# A nanobody against an archaeal HEPN domain protein

Our target is a HEPN domain-containing protein from Archaea: MKGYEECMGNGLLRKIPPSRQKAGESMKAAKNWIGEAEKNIQNQTFNSSVISSYLAMFHSARSILFKDGVREKSHFCIARYLEEKYAKPGSLEQKWIDLLDYYRDLRHERPIQHKFFH

We start from this nanobody: QVQLVESGGGLVQAGGSLRLSCAASGRDFNTLPMGWFRQAPGKEREFVAVVVAGFGITDYAHSVKGRFTISRDNAKNTVYLQMNSLKPEDTAVYYCAVEVSLKNRRRRRYWGQGTQVTVSS

Computed backbone of the complex, before any changes:
Amino acid sequence: MKGYEECMGNGLLRKIPPSRQKAGESMKAAKNWIGEAEKNIQNQTFNSSVISSYLAMFHSARSILFKDGVREKSHFCIARYLEEKYAKPGSLEQKWIDLLDYYRDLRHERPIQHKFFH
Amino acid sequence: QVQLVESGGGLVQAGGSLRLSCAASGRDFNTLPMGWFRQAPGKEREFVAVVVAGFGITDYAHSVKGRFTISRDNAKNTVYLQMNSLKPEDTAVYYCAVEVSLKNRRRRRYWGQGTQVTVSS
């Protein structure tokens, strides 16, 4: 998938009414997943740590989309939206988009050490 | 321009400990995965440990789990490998690595020069 334009053209990002309530609910979910990630990291449970950390980032990103009145149909496209509307204009550093992309892919790998840096 | 410099290698008796350091420079590393690999004579370079980007999540090769601990000091741009209960089979050149994003979402790995660890019987 190439980027934001393709996400829009394929209907994987759609306009919806902006909602501060849904944005707030997503932010609460993100905070709960941060708590789970911290527990999983302390317990050194790798797969659970990756999954819960990703969910924390995902729900934080989704909060932004709800505030902007956008609904994603693909996890890939949520990152493309943030890249286009936040990173390119300078409101968000690109490194956080790269991190979101990295964790999205990482949560599917087993065992992780065979895919580290490949 | 990324540079990685390893230190802390040396000769140690079996059962002993060493702490390797990798000083990174040239950019912000806080959101980048960093790790350690090793290469014994006549063998391919193999994964040892990683601290995954952003949240301090770690993973280890099965052969070192419970004996080695990777950690990161973001203020110093430094990654450490604490090696305990060392065995002769841990003898290798240890390499620090980082993976960075390039354009078109390609990724590139950078390596340090390596530091020798020798574990004697």
């Amino acid at each position: 998938m190439k980027g934001y334009e393709e996400c829009m053209g394929n209907g994987l990002l759609r306009k919806i009414p902006p909602s501060r309530q849904k944005a707030g609910e997503s932010m609460k979910a993100a905070k709960n997943w941060i708590g789970e990630a911290e527990k999983n990291i302390q317990n050194q449970t790798f797969n659970s740590s990756v999954i819960s950390s990703y969910l924390a980032m995902f729900h934080s990103a989704r909060s932004i989309l709800f505030k902007d009145g956008v609904r994603e149909k693909s996890h890939f496209c949520i990152a493309r939206y943030l890249e286009e509307k936040y990173a390119k204009p300078g409101s968000l550093e690109q490194k956080w988009i790269d991190l979101l992309d990295y964790y999205r892919d990482l949560r599917h790998e087993r065992p992780i050490q065979h895919k580290f840096f490949h | 321009q990324v540079q990685l410099v390893e230190s802390g290698g040396g000769l140690v008796q079996a059962g002993g400990s060493l702490r390797l350091s990798c000083a990174a420079s040239g950019r912000d590393f806080n959101t980048l995965p960093m790790g350690w690999f090793r290469q014994a004579p006549g063998k391919e370079r193999e994964f040892v440990a990683v601290v995954v980007a952003g949240f301090g999540i770690t993973d280890y090769a099965h052969s070192v789990k419970g004996r080695f601990t990777i950690s990161r000091d973001n203020a110093k741009n430094t990654v450490y490998l604490q090696m305990n209960s060392l065995k002769p089979e841990d003898t290798a050149v240890y390499y620090c690595a980082v993976e960075v994003s390039l354009k078109n979402r390609r990724r590139r790995r950078y390596w340090g020069q390596g530091t020798q660890v020798t574990v004697s019987s």

The site is a largely helical face of the target, bearing Phe46, Tyr102 and Tyr103, together with a tail that ends in Phe116, Phe117 and His118. All the structures and effects we discuss are a model's predictions, plausible but never measured. Numbering runs sequentially along each chain, with no antibody scheme. Each step edits the best binder so far, which we call the parent sequence.

## CDR3 and the target's tail

We begin with Asn30→Ser + Arg109→Pro. Asn30, in CDR1, has no steady contact. Arg109, in CDR3, hydrogen-bonds to the backbone of target Phe116 and Phe117 and lies against Phe117 and His118.

This variant is predicted to bind more tightly, and becomes the parent sequence. Ser30 hydrogen-bonds to target Lys95, while Pro109 rests on target Phe117, as binder Trp111 now does. Proline's ring may suit this aromatic tail, but either edit could be responsible.

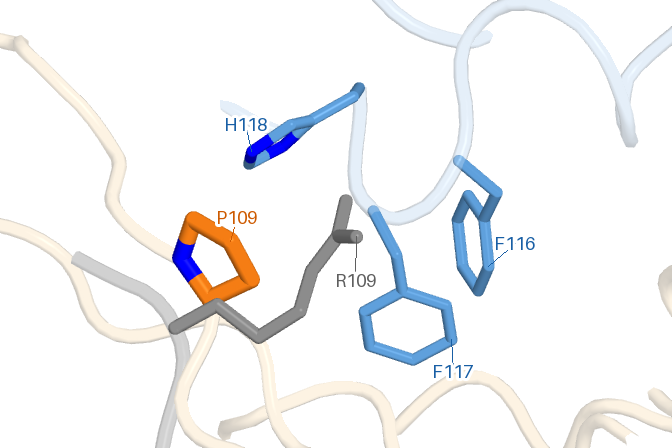
Arg109→Pro beside target Phe116, Phe117 and His118, with the old side chain gray, the new one orange and the target's residues blue. Throughout, dashed lines are the polar contacts of just the one model drawn; the text follows the consensus of the predictions, so the two can differ.

Next is Val98→Gln, at a CDR3 position that only grazes target Phe117. With this edit, the modelled interaction is severely undermined. Glutamine grazes the same ring, while binder Ser30, Ser101 and Arg105 lose contacts. Perhaps valine supports the loop's shape; its own contacts don't explain the drop.

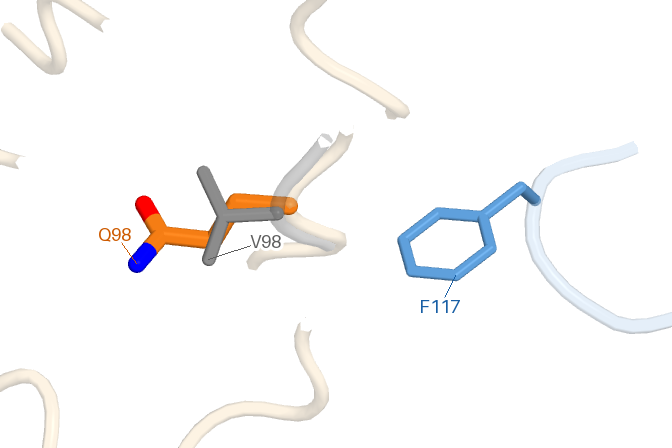
Val98→Gln near target Phe117.

Arg107→Leu replaces a CDR3 residue that leans on target Tyr102 and forms a salt bridge with Asp105. It makes predicted binding weaker. Leucine only brushes target Tyr102 and Lys115, probably lacking both the reach and the charge this spot calls for.

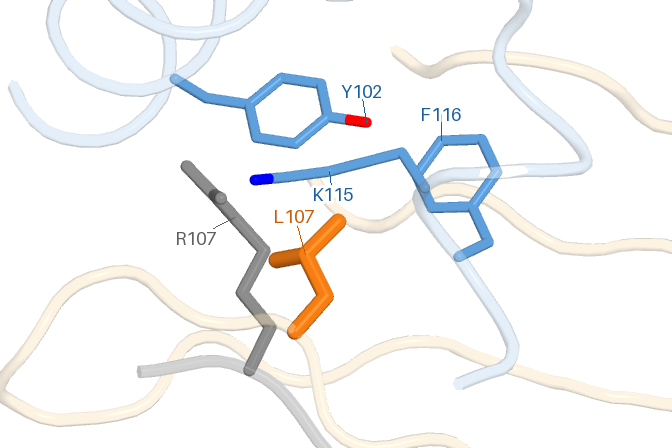
Arg107→Leu with target Tyr102, Lys115 and Phe116, the old binder laid onto the new pose.

## Around target Tyr102 and Gln113

Pro33→Ser changes a CDR1 residue resting on target Tyr102. For this variant, the computed strength of binding grows, and we carry it forward. Serine hydrogen-bonds to that tyrosine and touches target Phe116, and binder Glu99 also gains a hydrogen bond to Tyr102. A smaller residue may let the loops settle around the ring.

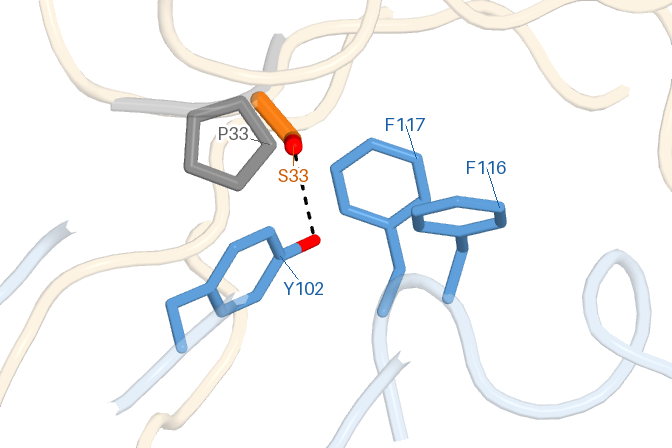
Pro33→Ser with target Tyr102, Phe116 and Phe117.

Now take Ser33→Gly + Ser101→Tyr. Ser33 has the contacts we just saw, and Ser101, in CDR3, skims target Asp98. With both edits present, the binder's hold is expected to loosen sharply.

Gly33 bonds to target Tyr102 through its backbone but loses Phe116. Tyr101 reaches target Tyr102 and hydrogen-bonds to Asp105, while binder Asp28 loses its salt bridge to target Lys95. Either the missing side chain or the added bulk could be the cause.

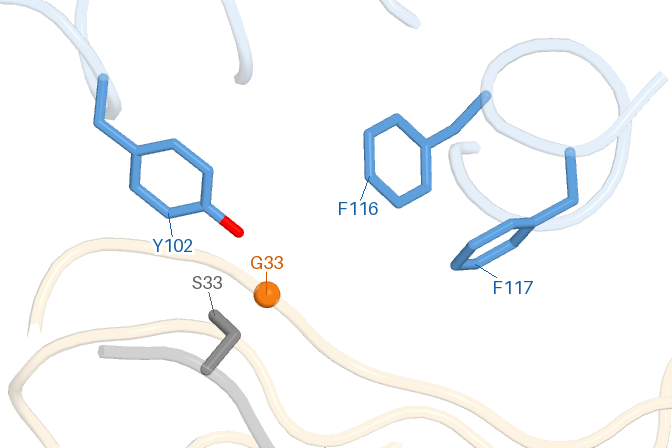
Ser33→Gly with target Tyr102, Phe116 and Phe117.

Asp59→Gly removes a CDR2 side chain that touches target Phe46 and hydrogen-bonds to Gln113. In the model, this looks like a far worse binder than the parent sequence. It cannot be placed reliably on the target, which suggests that aspartate helps set the binder's orientation.

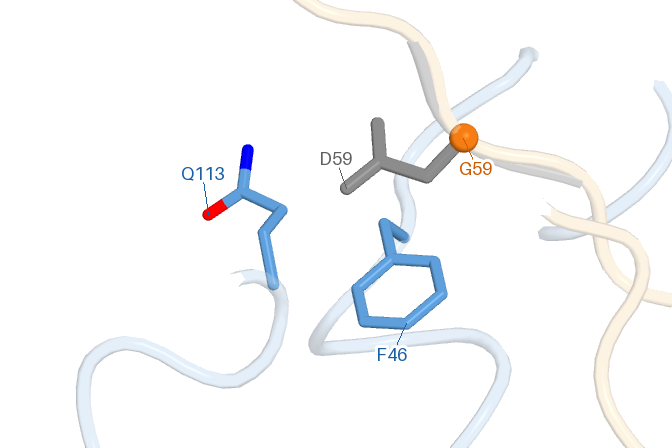
Asp59→Gly with target Phe46 and Gln113, the variant laid onto the earlier design's pose.

Ser33→Ala takes away the hydroxyl from the residue that bonds to target Tyr102 and touches Phe116. This variant is predicted to bind more tightly, and is our new parent sequence.

Alanine nestles among target Tyr102, Phe116 and Phe117. CDR1 also rearranges: binder Leu32 gains target Asp98, Leu99 and Tyr102, while binder Asp28 and Thr31 let go of target Lys95. A small nonpolar group seems to suit these rings better than a hydroxyl does.

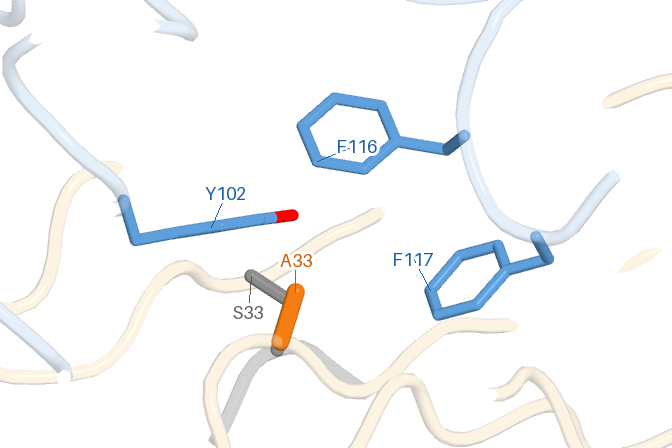
Ser33→Ala among target Tyr102, Phe116 and Phe117.

## Beside target Phe116 and Phe117

Glu99→Pro alters a CDR3 residue lying against target Tyr102 and Phe117. The computed interaction is badly undermined. The binder shifts, proline meets target Lys115 and Phe116 instead, and binder Leu32 loses its new contacts. Proline may constrain the loop here, and it offers the tyrosine no polar side chain.

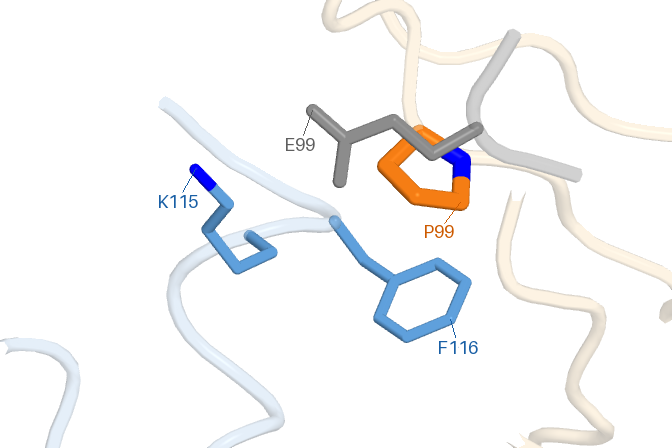
Pro99 replacing Glu99, with target Lys115 and Phe116 and the old binder laid onto the new pose.

Pro109→Arg restores the original residue where proline now touches target Phe117 and His118. It makes predicted binding much weaker. Arginine recovers its hydrogen bonds to the tail's backbone, but the pose shifts and binder Leu32 comes away. Proline's compact ring appears to be worth more than those bonds, hinting that it helped in our first step.

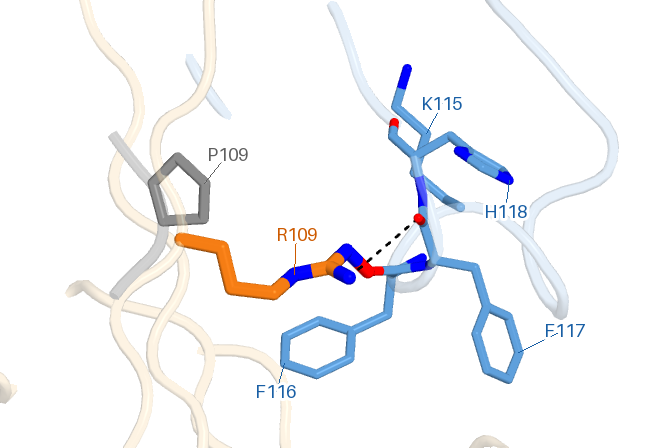
Pro109→Arg with target Lys115, Phe116, Phe117 and His118.

Val50→Pro edits the binder's CDR2 where it presses against target Phe116 and Phe117. Here the modelled strength of binding shrinks greatly. Proline leaves both rings and only grazes target Ile112, and binder Leu32 again disengages. Lacking a backbone NH, proline probably also disturbs the strand it sits in.

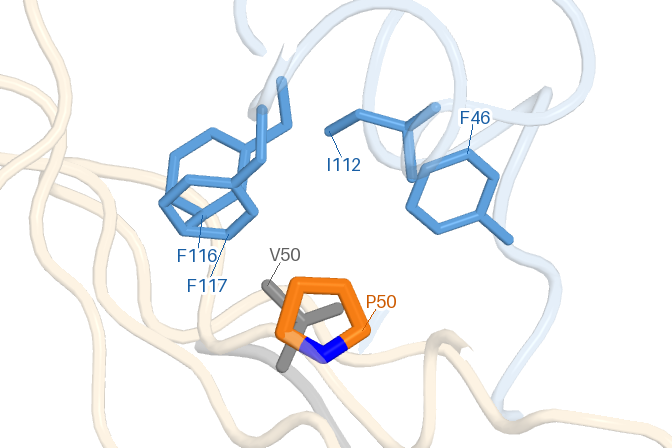
Binder Val50→Pro with target Phe46, Ile112, Phe116 and Phe117.

Ala97→Ile enlarges a residue at the base of CDR3 that touches target Phe117. With isoleucine present, the binder's grip is expected to hold about steady, so the parent sequence stays. Ile97 and binder Phe37 meet target Phe116, while binder Ala33 loses both tail phenylalanines. The gains and losses seem to cancel.

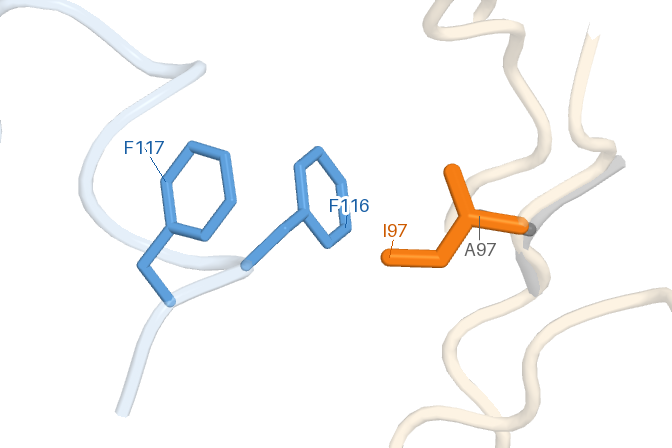
Ala97→Ile beside target Phe116 and Phe117.

## The helical face

Val52→Leu + Gly54→Arg changes CDR2. Val52 sits among target Phe46, Tyr102, Tyr103 and Phe116, and Gly54 skims Leu99 and Tyr103. The modelled variant looks like a far worse binder.

Leu52 trades target Phe116 for Leu106, Arg54 lies along target Trp96 and Leu99, and binder Leu32 loses its contacts. Added bulk may pry CDR1 away, though we can't say which edit does it.

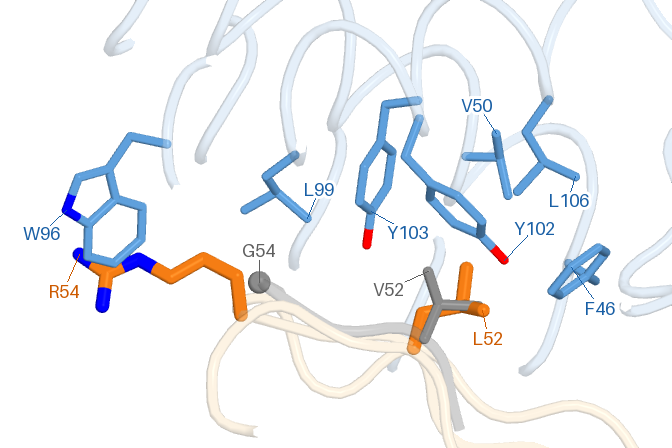
Val52→Leu + Gly54→Arg with target Phe46, Val50, Trp96, Leu99, Tyr102, Tyr103 and Leu106.

Asp59→Ile revisits the residue that touches target Phe46 and bonds to Gln113. This variant is predicted to bind far less tightly. It adopts a different pose, with isoleucine against target Ala37, Glu38 and Ser49. Since neither glycine nor isoleucine preserves the pose, aspartate's polar group probably matters.

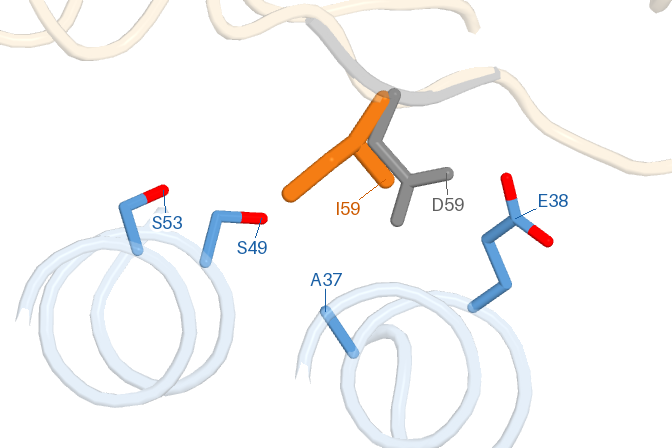
Asp59→Ile with target Ala37, Glu38, Ser49 and Ser53, the old binder laid onto the new pose.

Then comes Leu32→Phe + Arg107→Tyr. Leu32 contacts target Asp98, Leu99 and Tyr102. Arg107 touches target Tyr102, bonds to the backbone of Asp101 and pairs with Asp105. With these edits, the predicted interaction is heavily undermined.

Phe32 finds no steady partner. Tyr107 lies against target Tyr102 and Lys115 but makes neither polar link. Losing the charge plausibly hurts, as it seemed to with leucine, though both edits may contribute.

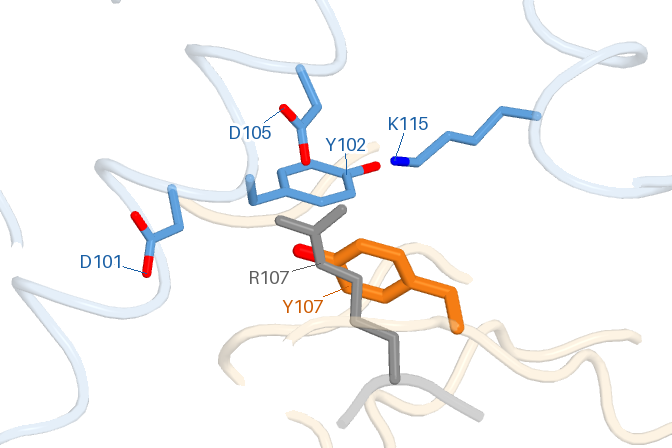
Arg107→Tyr with target Asp101, Tyr102, Asp105 and Lys115.

## The loops along the target's helices

Asp28→Gly removes a CDR1 side chain that no longer has a steady partner. It makes predicted binding stronger, and we keep it in the parent sequence. Glycine has no steady contact either, but binder Phe55 gains target Ala37 and a backbone hydrogen bond to Tyr103. Glycine may relax the loop; the local contacts offer no explanation.

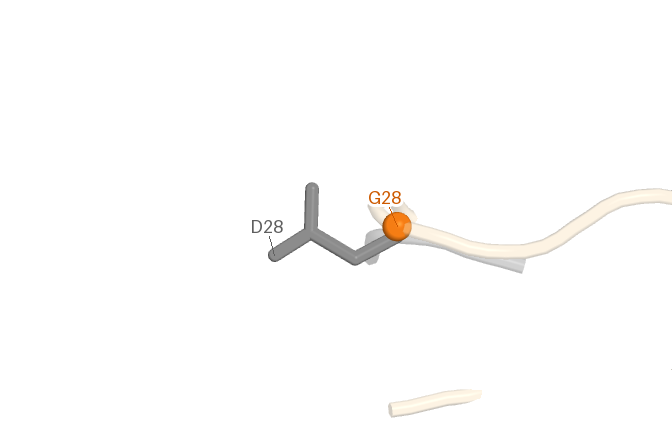
Asp28→Gly, with no target residue close enough to be drawn.

Next we have Ile57→Thr + Ser101→Lys. Ile57, in CDR2, fills a patch of target Ile41, Phe46, Ser49, Val50 and Tyr103, while Ser101 hydrogen-bonds to target Asp98. For this variant, the computed strength of binding shrinks.

Thr57 hydrogen-bonds to target Ser49 but loses Val50 and Tyr103, and Lys101 forms a salt bridge with target Asp98. The new polar links may not repay the lost hydrophobic packing, although the edits aren't tested separately.

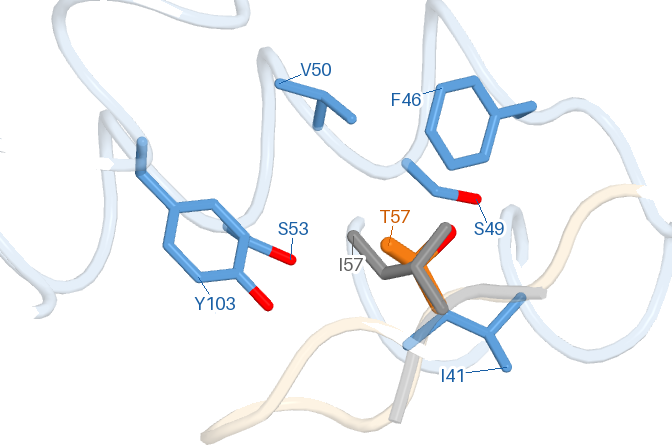
Ile57→Thr with target Ile41, Phe46, Ser49, Val50, Ser53 and Tyr103.

In Thr31→Ile + Ala53→Thr, the first residue brushes target Leu99 and the second bonds through its backbone to target Tyr103. The binder's hold is expected to stay much the same, and the parent sequence stands. Ile31 remains peripheral. Thr53 keeps the bond, which needs no particular side chain, and adds target Leu99, perhaps offsetting binder Ser101's lost hydrogen bond to target Asp98.

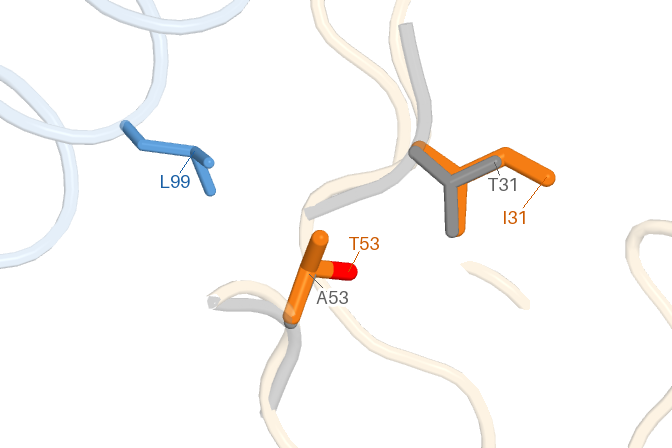
Thr31→Ile + Ala53→Thr near target Leu99.

Glu99→Asp shortens a residue that now hydrogen-bonds to target Tyr102 and touches Lys115 and Phe116. The modelled variant looks neither better nor worse, so glutamate stays. Aspartate loses target Lys115 but keeps Phe116 and the bond to Tyr102. Unlike proline, either acid seems able to serve the tyrosine.

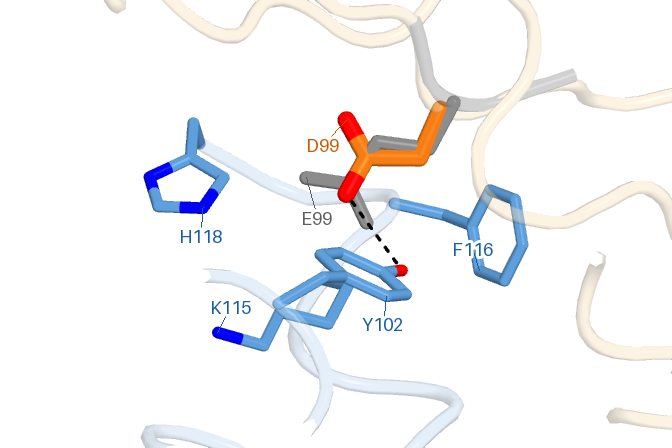
Glu99→Asp with target Tyr102, Lys115, Phe116 and His118.

Leu32→Phe, this time alone, replaces a leucine resting on target Asp98 and Tyr102. This variant is predicted to bind less tightly. Phenylalanine keeps both contacts and adds target Leu99, but binder Ser30 loses its bond to target Asp98 and binder Ala33 loses target Tyr102. The larger ring probably crowds its neighbors.

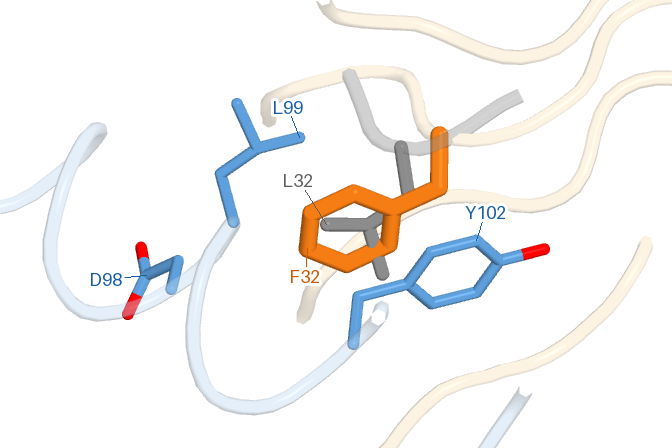
Leu32→Phe with target Asp98, Leu99 and Tyr102.

## What the target wants

The best design overall carries Asp28→Gly + Asn30→Ser + Pro33→Ala + Arg109→Pro: QVQLVESGGGLVQAGGSLRLSCAASGRGFSTLAMGWFRQAPGKEREFVAVVVAGFGITDYAHSVKGRFTISRDNAKNTVYLQMNSLKPEDTAVYYCAVEVSLKNRRRRPYWGQGTQVTVSS

It is predicted to bind far better than the starting nanobody, and the model is confident in its interface.

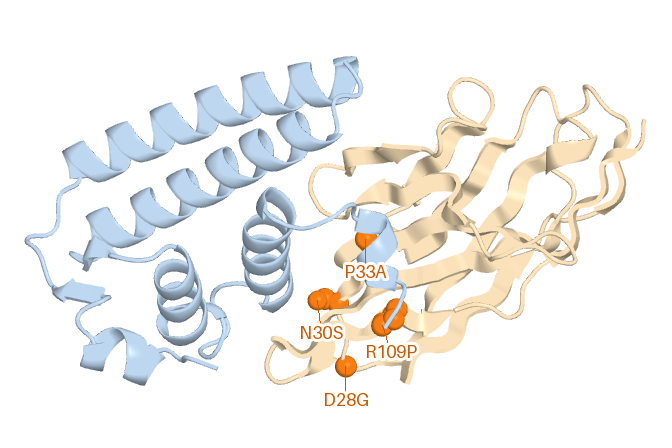
The final complex, with the target pale blue, the binder pale orange and the side chains that differ from the start as orange spheres.

The predictions favor a close nonpolar fit around the target's aromatic rings. Binder Leu32 and a small Ala33 meet target Tyr102. Binder Val52, Phe55 and Ile57 cover the patch around target Phe46 and Tyr103, while binder Phe37, Val50, Pro109 and Trp111 cradle the tail.

They also favor particular polar side chains on the binder: Arg107 opposite target Asp105, either acid at 99 beside target Tyr102, and Asp59 by target Phe46, even though its bond to Gln113 is absent from the final model. Binder Gly28 and Val98 are preferred too, apparently for indirect reasons.

In the binder, the predictions argue against proline at 50 or 99, phenylalanine at 32, arginine at 109, and losing the charge at 59 or 107. Added bulk brings no computed gain in these steps, and a new hydrogen bond or salt bridge does not reliably make up for disturbed packing.